How do you grip a protein surface made mostly of beta strands? This site on a cupin domain-containing protein from Archaeoglobi presents a spread of greasy side chains, with charged groups among them. A binder has to cover the grease without stranding a charge away from water. Ours is a helical minibinder of 75 residues. All structures and outcomes here are computed predictions, and none comes from an experiment.

Target sequence: MRLESLKWEDRGVYRVAKGFELSNDCFTQIVEVKPKKEVKKHYHEKQTEIFVILGGEAIMGIGDKVYSAKTGDVFICRPKERHWVKNYGNEPFRILVFKYNYAENDIFWEE

Starting binder: DKELQKKMKEILAAYILIGKALIKEFELPPSHPDGKALNKMIKKFEKIQDGNELVTDEALAYGRKRISDVLARNQ

This is the structural model for those sequences.
């Protein structure tokens, strides 16, 4: 399957570009968390995510650890690990996300 | 398409970083089959970057399979 030009889907506090998948459950996305926005704490039951920071800076929580995330950083988020992102900056926080073992509706938000 | 190639190059660069991170995270020495596979992927992709070669769908598929196989065996 050939990769296509990026097509953005806006999801409110962030946008996602798809078109880099070669299988239903293992693929990449580009995610941009908008300036001054946050992605609230959530987890996945089955999915592993690997985050590669492409640009911007943000504070990220993964499990019980908090990181000052910057370009070139790599984070692994295992199944059931809670994670969140706060972009306090004026630039998009840009992430390449590698998804392994993806399933629909495998996202569980916490208050 | 120049825009598509830019994004594919970003993915290839990211796969290099993921490979290095997985070697460290799973403590994969060069003698371990998964360590060998990831190092081979990294060297192949570094050559593509150094040569400023076009990134192909086949290269990205190869990288994804190496990464997913290592995740399947080491989680």
């Amino acid at each position: 399957m050939r990769l296509e030009s990026l097509k953005w889907e806006d999801r409110g506090v962030y946008r996602v570009a798809k078109g880099f998948e070669l299988s239903n459950d293992c693929f990449t996305q580009i995610v941009e968390v908008k300036p001054k926005k946050e992605v609230k704490k959530h987890y996945h039951e089955k999915q592993t995510e690997i985050f590669v920071i492409l640009g911007g800076e943000a504070i990220m929580g993964i499990g019980d650890k908090v990181y000052s995330a910057k370009t070139g950083d790599v984070f692994i988020c295992r199944p059931k690990e809670r994670h969140w992102v706060k972009n306090y900056g004026n630039e998009p926080f840009r992430i390449l996300v590698f998804k392994y073992n993806y399933a629909e509706n495998d996202i569980f938000w916490e208050e | 398409d120049k825009e598509l190639q830019k994004k594919m190059k970003e993915i290839l660069a990211a796969y290099i970083l993921i490979g290095k991170a997985l070697i460290k995270e799973f403590e994969l020495p060069p003698s371990h089959p998964d360590g060998k596979a990831l190092n081979k992927m990294i060297k192949k992709f570094e050559k593509i970057q150094d040569g400023n070669e076009l990134v192909t769908d086949e290269a990205l598929a190869y990288g994804r399979k190496r990464i997913s196989d290592v995740l399947a065996r080491n989680q």

Problem: Binder Glu25 touches target Ile76 and forms a salt bridge with Arg78, while binder Asp57 grazes the target's N-terminus. What does E25Q/D57L do?

Solution: Predicted binding is far weaker, with no reliable placement of the binder. Losing the salt bridge is a plausible cause, though either change could be responsible.

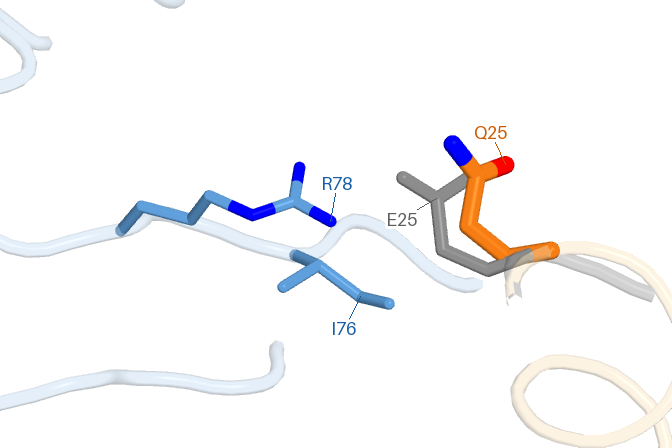
E25Q overlaid on the earlier pose near target Ile76 and Arg78, with the old side chain gray, the new one orange and target residues blue. Each close-up shows one of several predicted models, with close polar atoms joined by dashes; the description keeps to bonds found in a majority of the models.

Problem: Binder Leu4 rests on target Leu3, and binder Ile67 on target Phe98. How does L4I/I67V fare?

Solution: Computed binding drops sharply, and the docking becomes uncertain. Both changes keep the side chains greasy, so shape or reach probably matters.

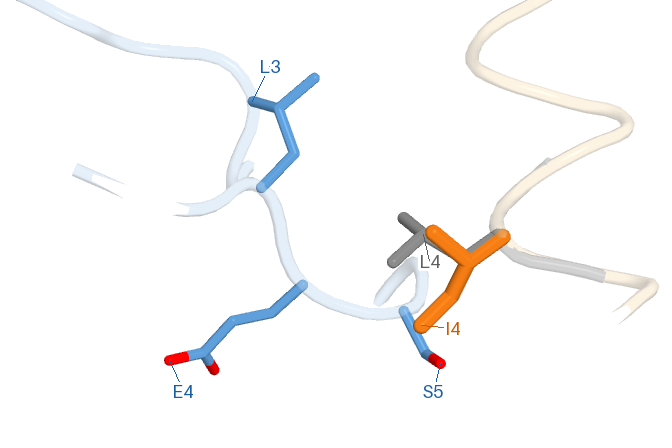
L4I overlaid on the earlier pose beside target Leu3, Glu4 and Ser5.

Problem: Binder Asp57 skims target Met1, Arg2 and Leu3. What about D57Q alone?

Solution: The mutant is predicted to bind more weakly. Gln57 finds no lasting partner, and perhaps gives up a loose attraction to target Arg2.

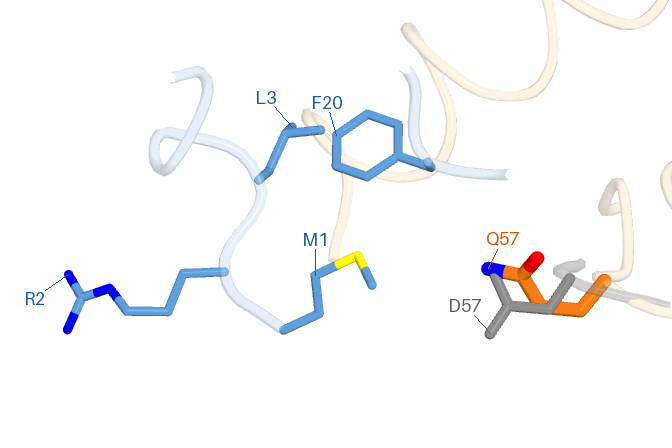
D57Q near target Met1, Arg2 and Leu3.

Problem: Binder Ser68 lies against target Tyr100. What happens when S68A removes its hydroxyl?

Solution: The modelled interface deteriorates badly, leaving no dependable pose. The original packing contact does not explain so large an effect.

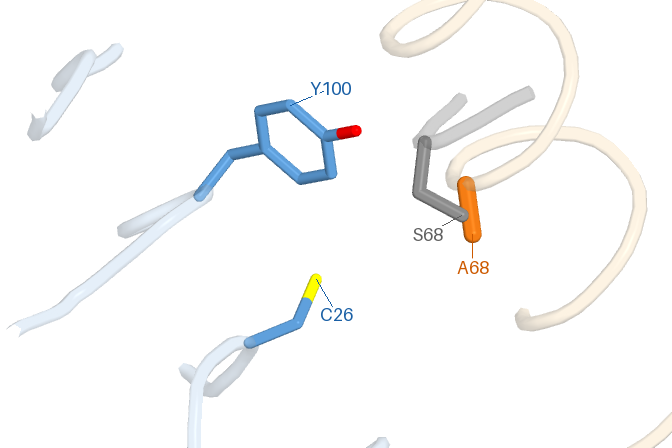
S68A with target Cys26 and Tyr100.

Problem: In the binder's third helix, Ile67 meets target Phe98 and Ala72 brushes target Tyr100. What follows from I67E/A72P?

Solution: Predicted binding is much weaker, and no clear arrangement emerges. Burying a charge and disrupting a helix with proline are both likely liabilities.

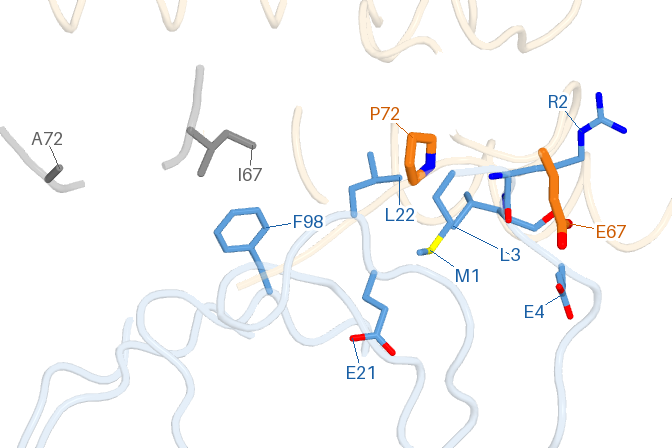
I67E/A72P overlaid on the earlier pose, with target residues including Leu22 and Phe98.

Problem: Binder Glu25 pairs with target Arg78, and binder Arg64 lies across target Leu22 and Phe98. How does E25Q/R64K compare?

Solution: Computed binding falls steeply, without a trustworthy pose. Suspicion again lands on the lost salt bridge, but the lysine may contribute.

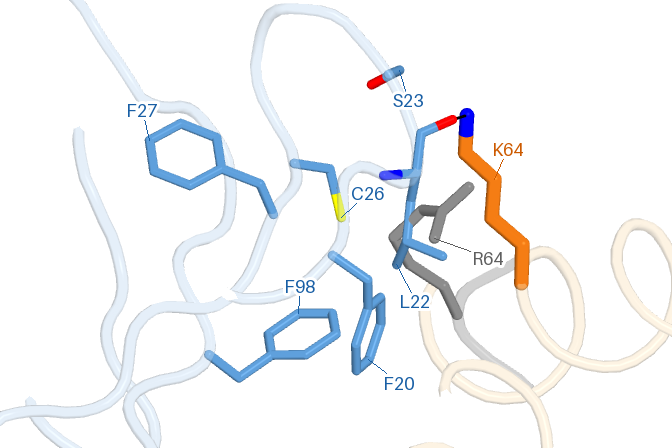
R64K near target Phe20, Leu22 and Phe98.

Problem: Binder Lys7 touches target Leu6 and Phe20, while binder Asp57 hardly reaches the target. What does K7M/D57Q bring?

Solution: The modelled interface improves, making this the best design so far. Met7 keeps the lysine's partners and adds target Ala17 and Ile30. Gln57 now touches target Arg2 and hydrogen-bonds to the Leu3 backbone. Since D57Q alone hurts, methionine probably drives the gain by suiting this greasy patch better than lysine.

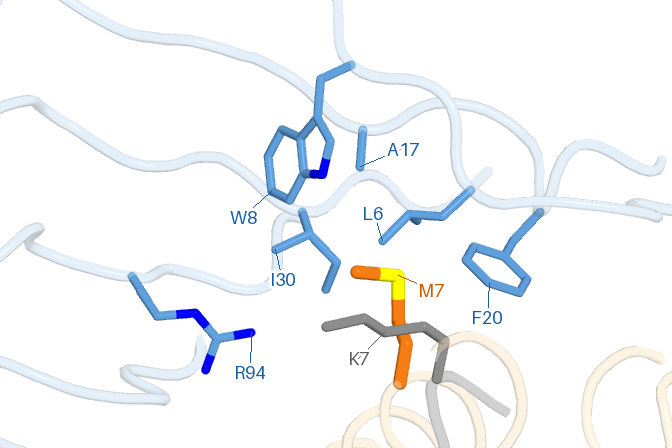
K7M among target Leu6, Ala17, Phe20 and Ile30.

Problem: Neither Gly19 nor Glu58 of the binder consistently touches the target. Does G19A/E58W matter?

Solution: Computed binding goes up, and both changes are kept. Neither new residue settles against the target, so their contacts offer no explanation. Alanine may steady the first helix.

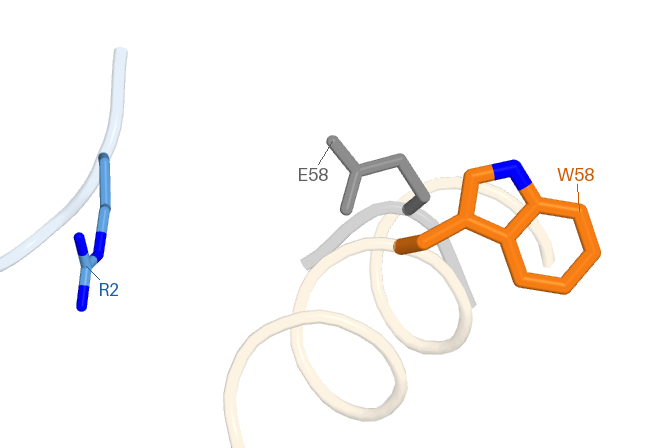
E58W with target Arg2.

Problem: Binder Arg64 still leans on target Leu22 and Phe98. What if R64A cuts it back to a methyl group?

Solution: This mutant is predicted to bind more tightly and is carried forward. Ala64 retains both partners and adds target Phe20, which binder Ala61 now also reaches. A small, neutral side chain probably lets the helix sit closer.

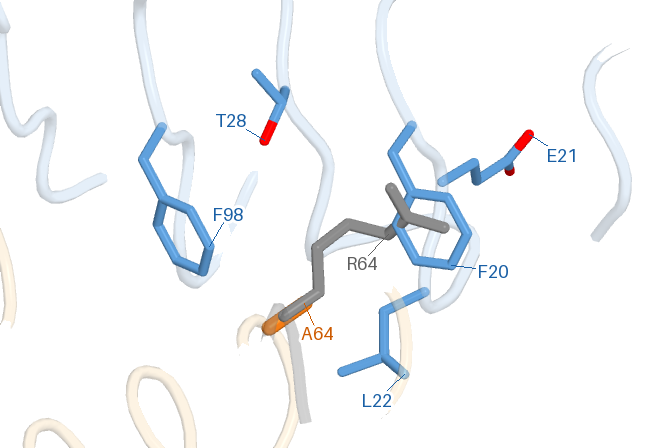
R64A beside target Phe20, Leu22 and Phe98.

Problem: Binder Glu53 grazes target Arg2 and Leu3, and binder Leu71 nestles against target Ile50 and Tyr100. What comes of E53W/L71D?

Solution: Predicted binding is far weaker, with the binder's position unresolved. A carboxylate in leucine's hydrophobic seat is the likelier culprit.

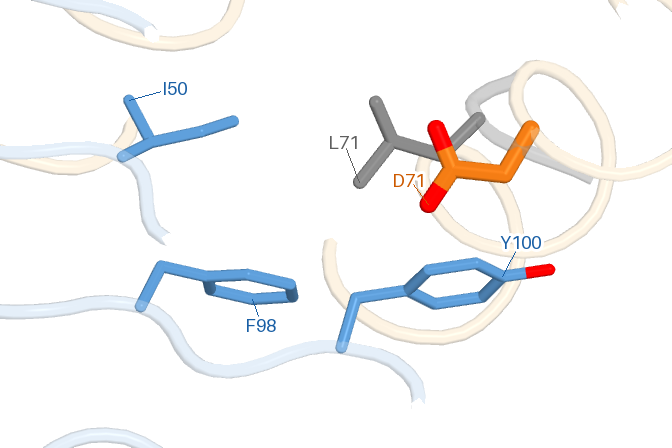
L71D overlaid on the earlier pose near target Ile50, Phe98 and Tyr100.

Problem: Binder Glu3 touches target Leu6, while binder Tyr15 hydrogen-bonds to target Thr28 and contacts Phe98. How does E3H/Y15F do?

Solution: The modelled interface deteriorates severely, and no convincing pose remains. Phenylalanine cannot make that hydrogen bond, though the histidine could matter as much.

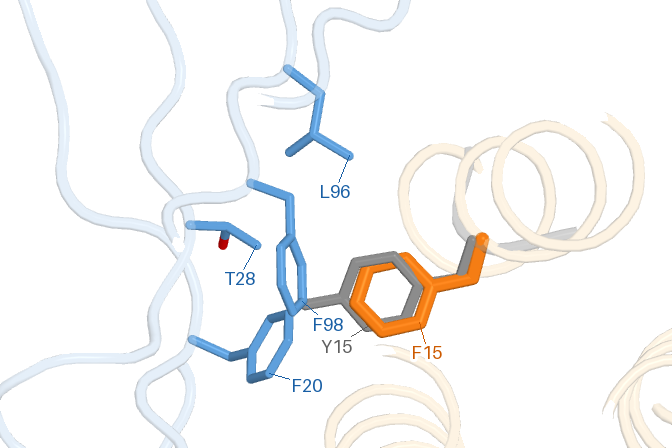
Y15F near target Thr28 and Phe98.

Problem: Binder Leu60 sits on target Phe20, and binder Ser68 on target Tyr100. What is the effect of L60M/S68A?

Solution: Predicted binding is stronger, and both changes join the best design so far. Met60 spans target Leu3 and Phe20, while Ala68 keeps Tyr100. Binder Glu3 gains a hydrogen bond to target Trp8, and binder Tyr15 loses its bond to target Thr28. S68A alone harms the starting design, so methionine's reach or the intervening changes may make it acceptable.

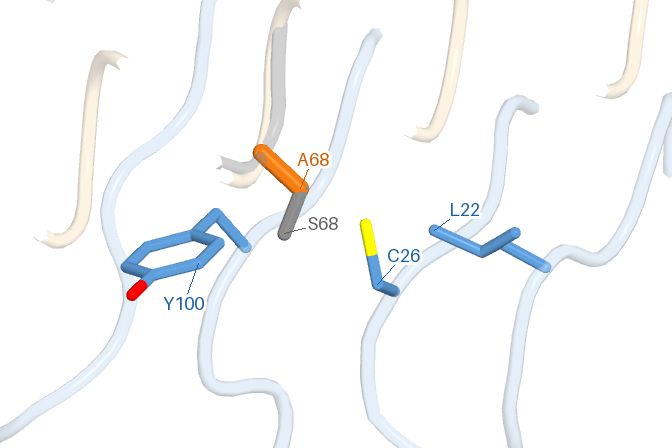
S68A with target Leu22, Cys26 and Tyr100.

Problem: Binder Leu4 fits against the target loop at Leu3, Glu4 and Ser5. What does L4F do there?

Solution: Computed binding goes down. Phe4 makes no stable contact, and its neighbour Glu3 loses target Leu6 and Trp8. The rigid ring seems a poor match for this loop.

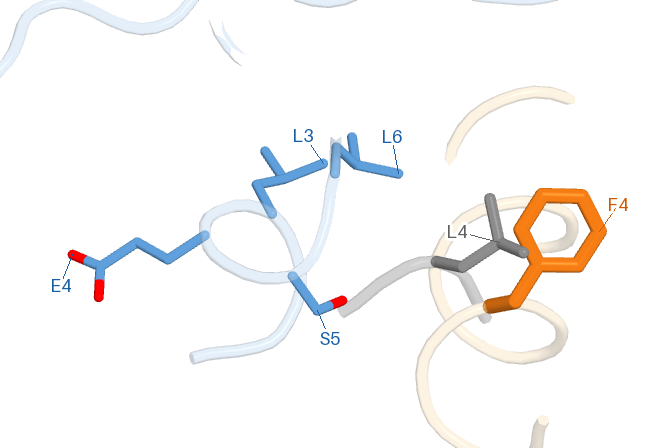
L4F beside target Leu3, Glu4, Ser5 and Leu6.

Problem: Binder Leu71 contacts target Ile50, Phe98 and Tyr100. How does L71Y fare among these rings?

Solution: It is predicted to bind far more weakly, with no settled pose. Tyrosine is probably too bulky or too polar for the space.

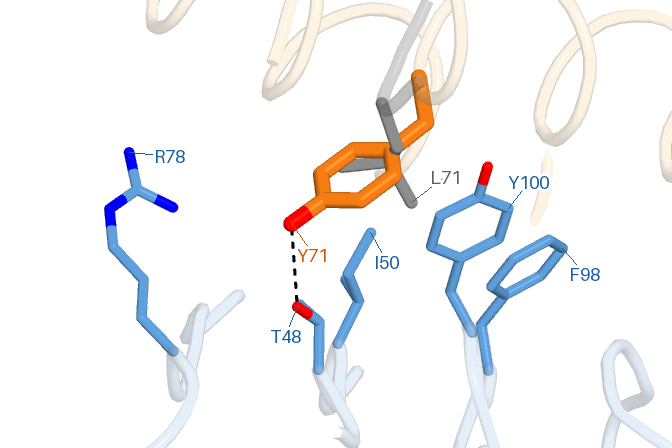
L71Y among target Ile50, Phe98 and Tyr100.

Problem: Binder Ala14 faces target Val52 and Leu96. What happens with the longer side chain of A14M?

Solution: The modelled interface deteriorates markedly. Met14 adds target Leu54, but binder Glu3 and Leu4 lose contacts with the target's N-terminal loop. The extra bulk may lever the helix away.

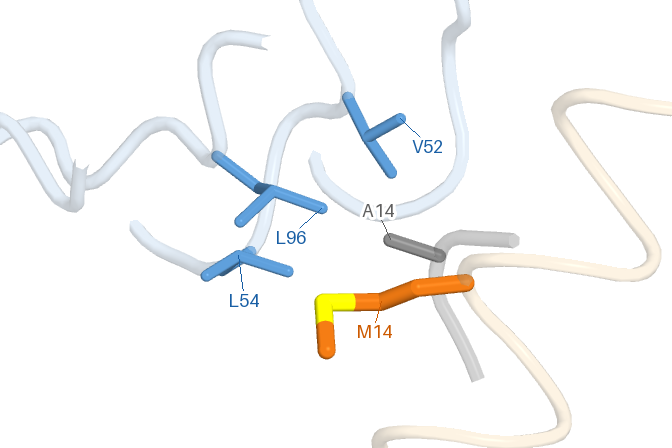
A14M with target Val52, Leu54 and Leu96.

Problem: Binder Glu10 touches target Leu54 and forms a salt bridge with Arg94, while binder Ala72 skims target Tyr100. What about E10H/A72R?

Solution: Computed binding plunges, and the docking is unreliable. Histidine is presumably a poor partner for arginine, although A72R may share the blame.

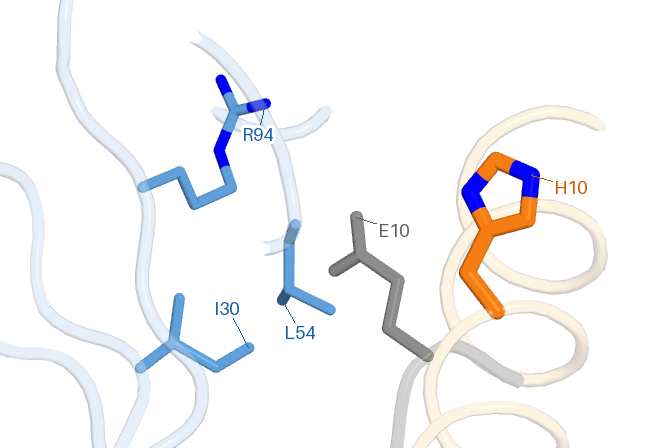
E10H near target Ile30, Leu54 and Arg94.

Problem: Binder Glu3 engages target Leu6 and Trp8, and binder Ala61 meets target Phe20. Where does E3Y/A61R lead?

Solution: Predicted binding is weaker. Tyr3 touches target Glu4 instead, while Arg61 stays on target Phe20. Losing the hydrogen bond to Trp8 may be part of the cost.

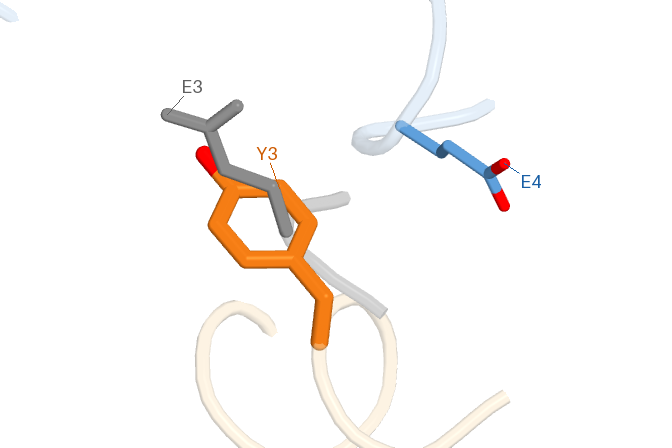
E3Y beside target Glu4, with the old binder overlaid on the new pose.

Problem: Binder Glu10 pairs with target Arg94, and binder Ala61 rests on target Phe20. What if E10V/A61L makes both greasier?

Solution: Computed binding goes down a long way. Leu61 keeps its partner, but Val10 loses the salt bridge and only grazes target Leu54. This again suggests, without proving, that the charge pair matters.

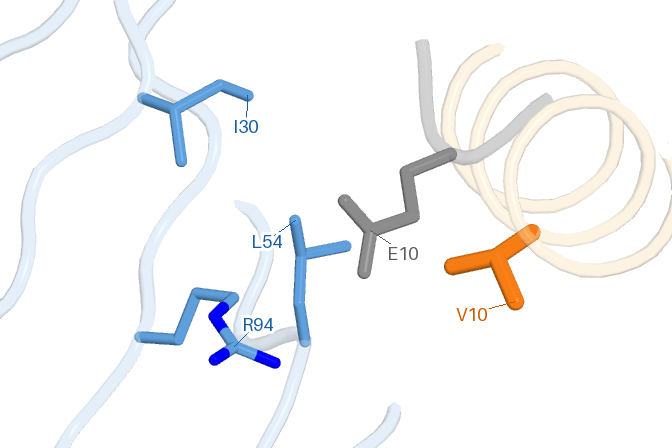
E10V near target Ile30, Leu54 and Arg94.

Problem: Binder Ile18 covers target Ile50, Val52 and Phe98, while the binder's own Leu22 brushes target Ile50 and Ile76. What does I18T/L22V do?

Solution: The mutant is predicted to bind much more weakly and cannot be placed with confidence. A smaller, polar threonine probably covers this hydrophobic patch poorly, though the valine's share is unknown.

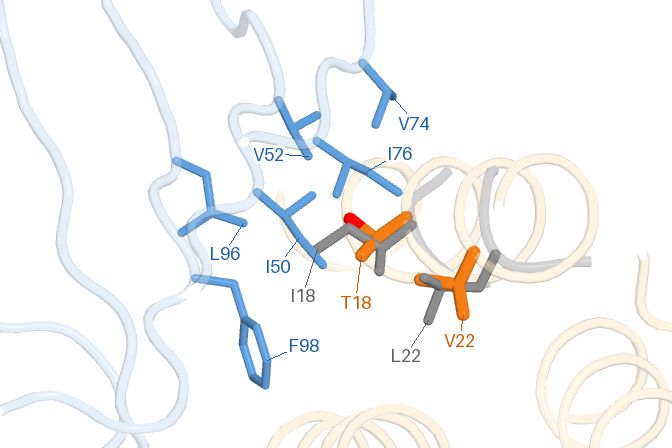
I18T/L22V with target Ile50, Val52, Ile76 and Phe98.

The best design overall carries K7M/G19A/D57Q/E58W/L60M/R64A/S68A. Its predicted binding is far stronger than the starting design's, and its interface is modelled with confidence.

Final binder: DKELQKMMKEILAAYILIAKALIKEFELPPSHPDGKALNKMIKKFEKIQDGNELVTQWAMAYGAKRIADVLARNQ

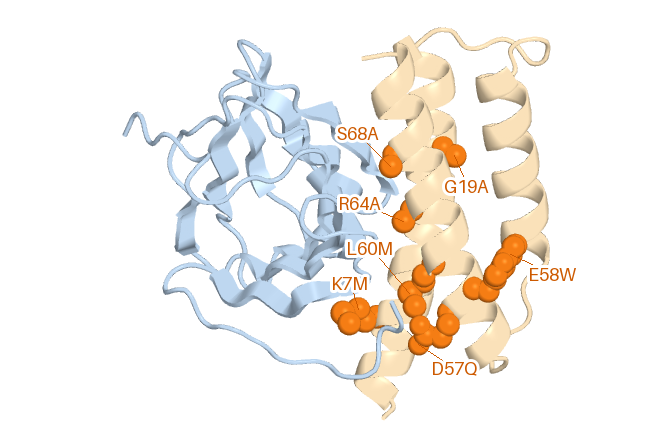
The final complex, with the target pale blue, the binder pale orange and side chains that differ from the start as orange spheres.

The predictions favor two helices laying closely fitted, mostly nonpolar side chains across the target's strands. Flexible methionines at binder positions 7 and 60 suit the region around target Leu3 and Phe20. Small residues suit binder position 14, facing target Val52 and Leu96, and position 64, facing target Phe20 and Leu22. Binder Tyr15, Ile18, Ile67 and Leu71 cover the patch around target Phe98. Gln57 and Ala68 in the binder appear to depend on the changes that accompany them.

Around this core, the predictions favor keeping binder Glu10 and Glu25 opposite target Arg94 and Arg78, and binder Glu3 near target Trp8, although that evidence comes from paired changes. They argue against aromatic rings at binder positions 4 and 71 and bulk at 14, and, less directly, against polar or charged groups at 18, 67 and 71 or proline in the third helix.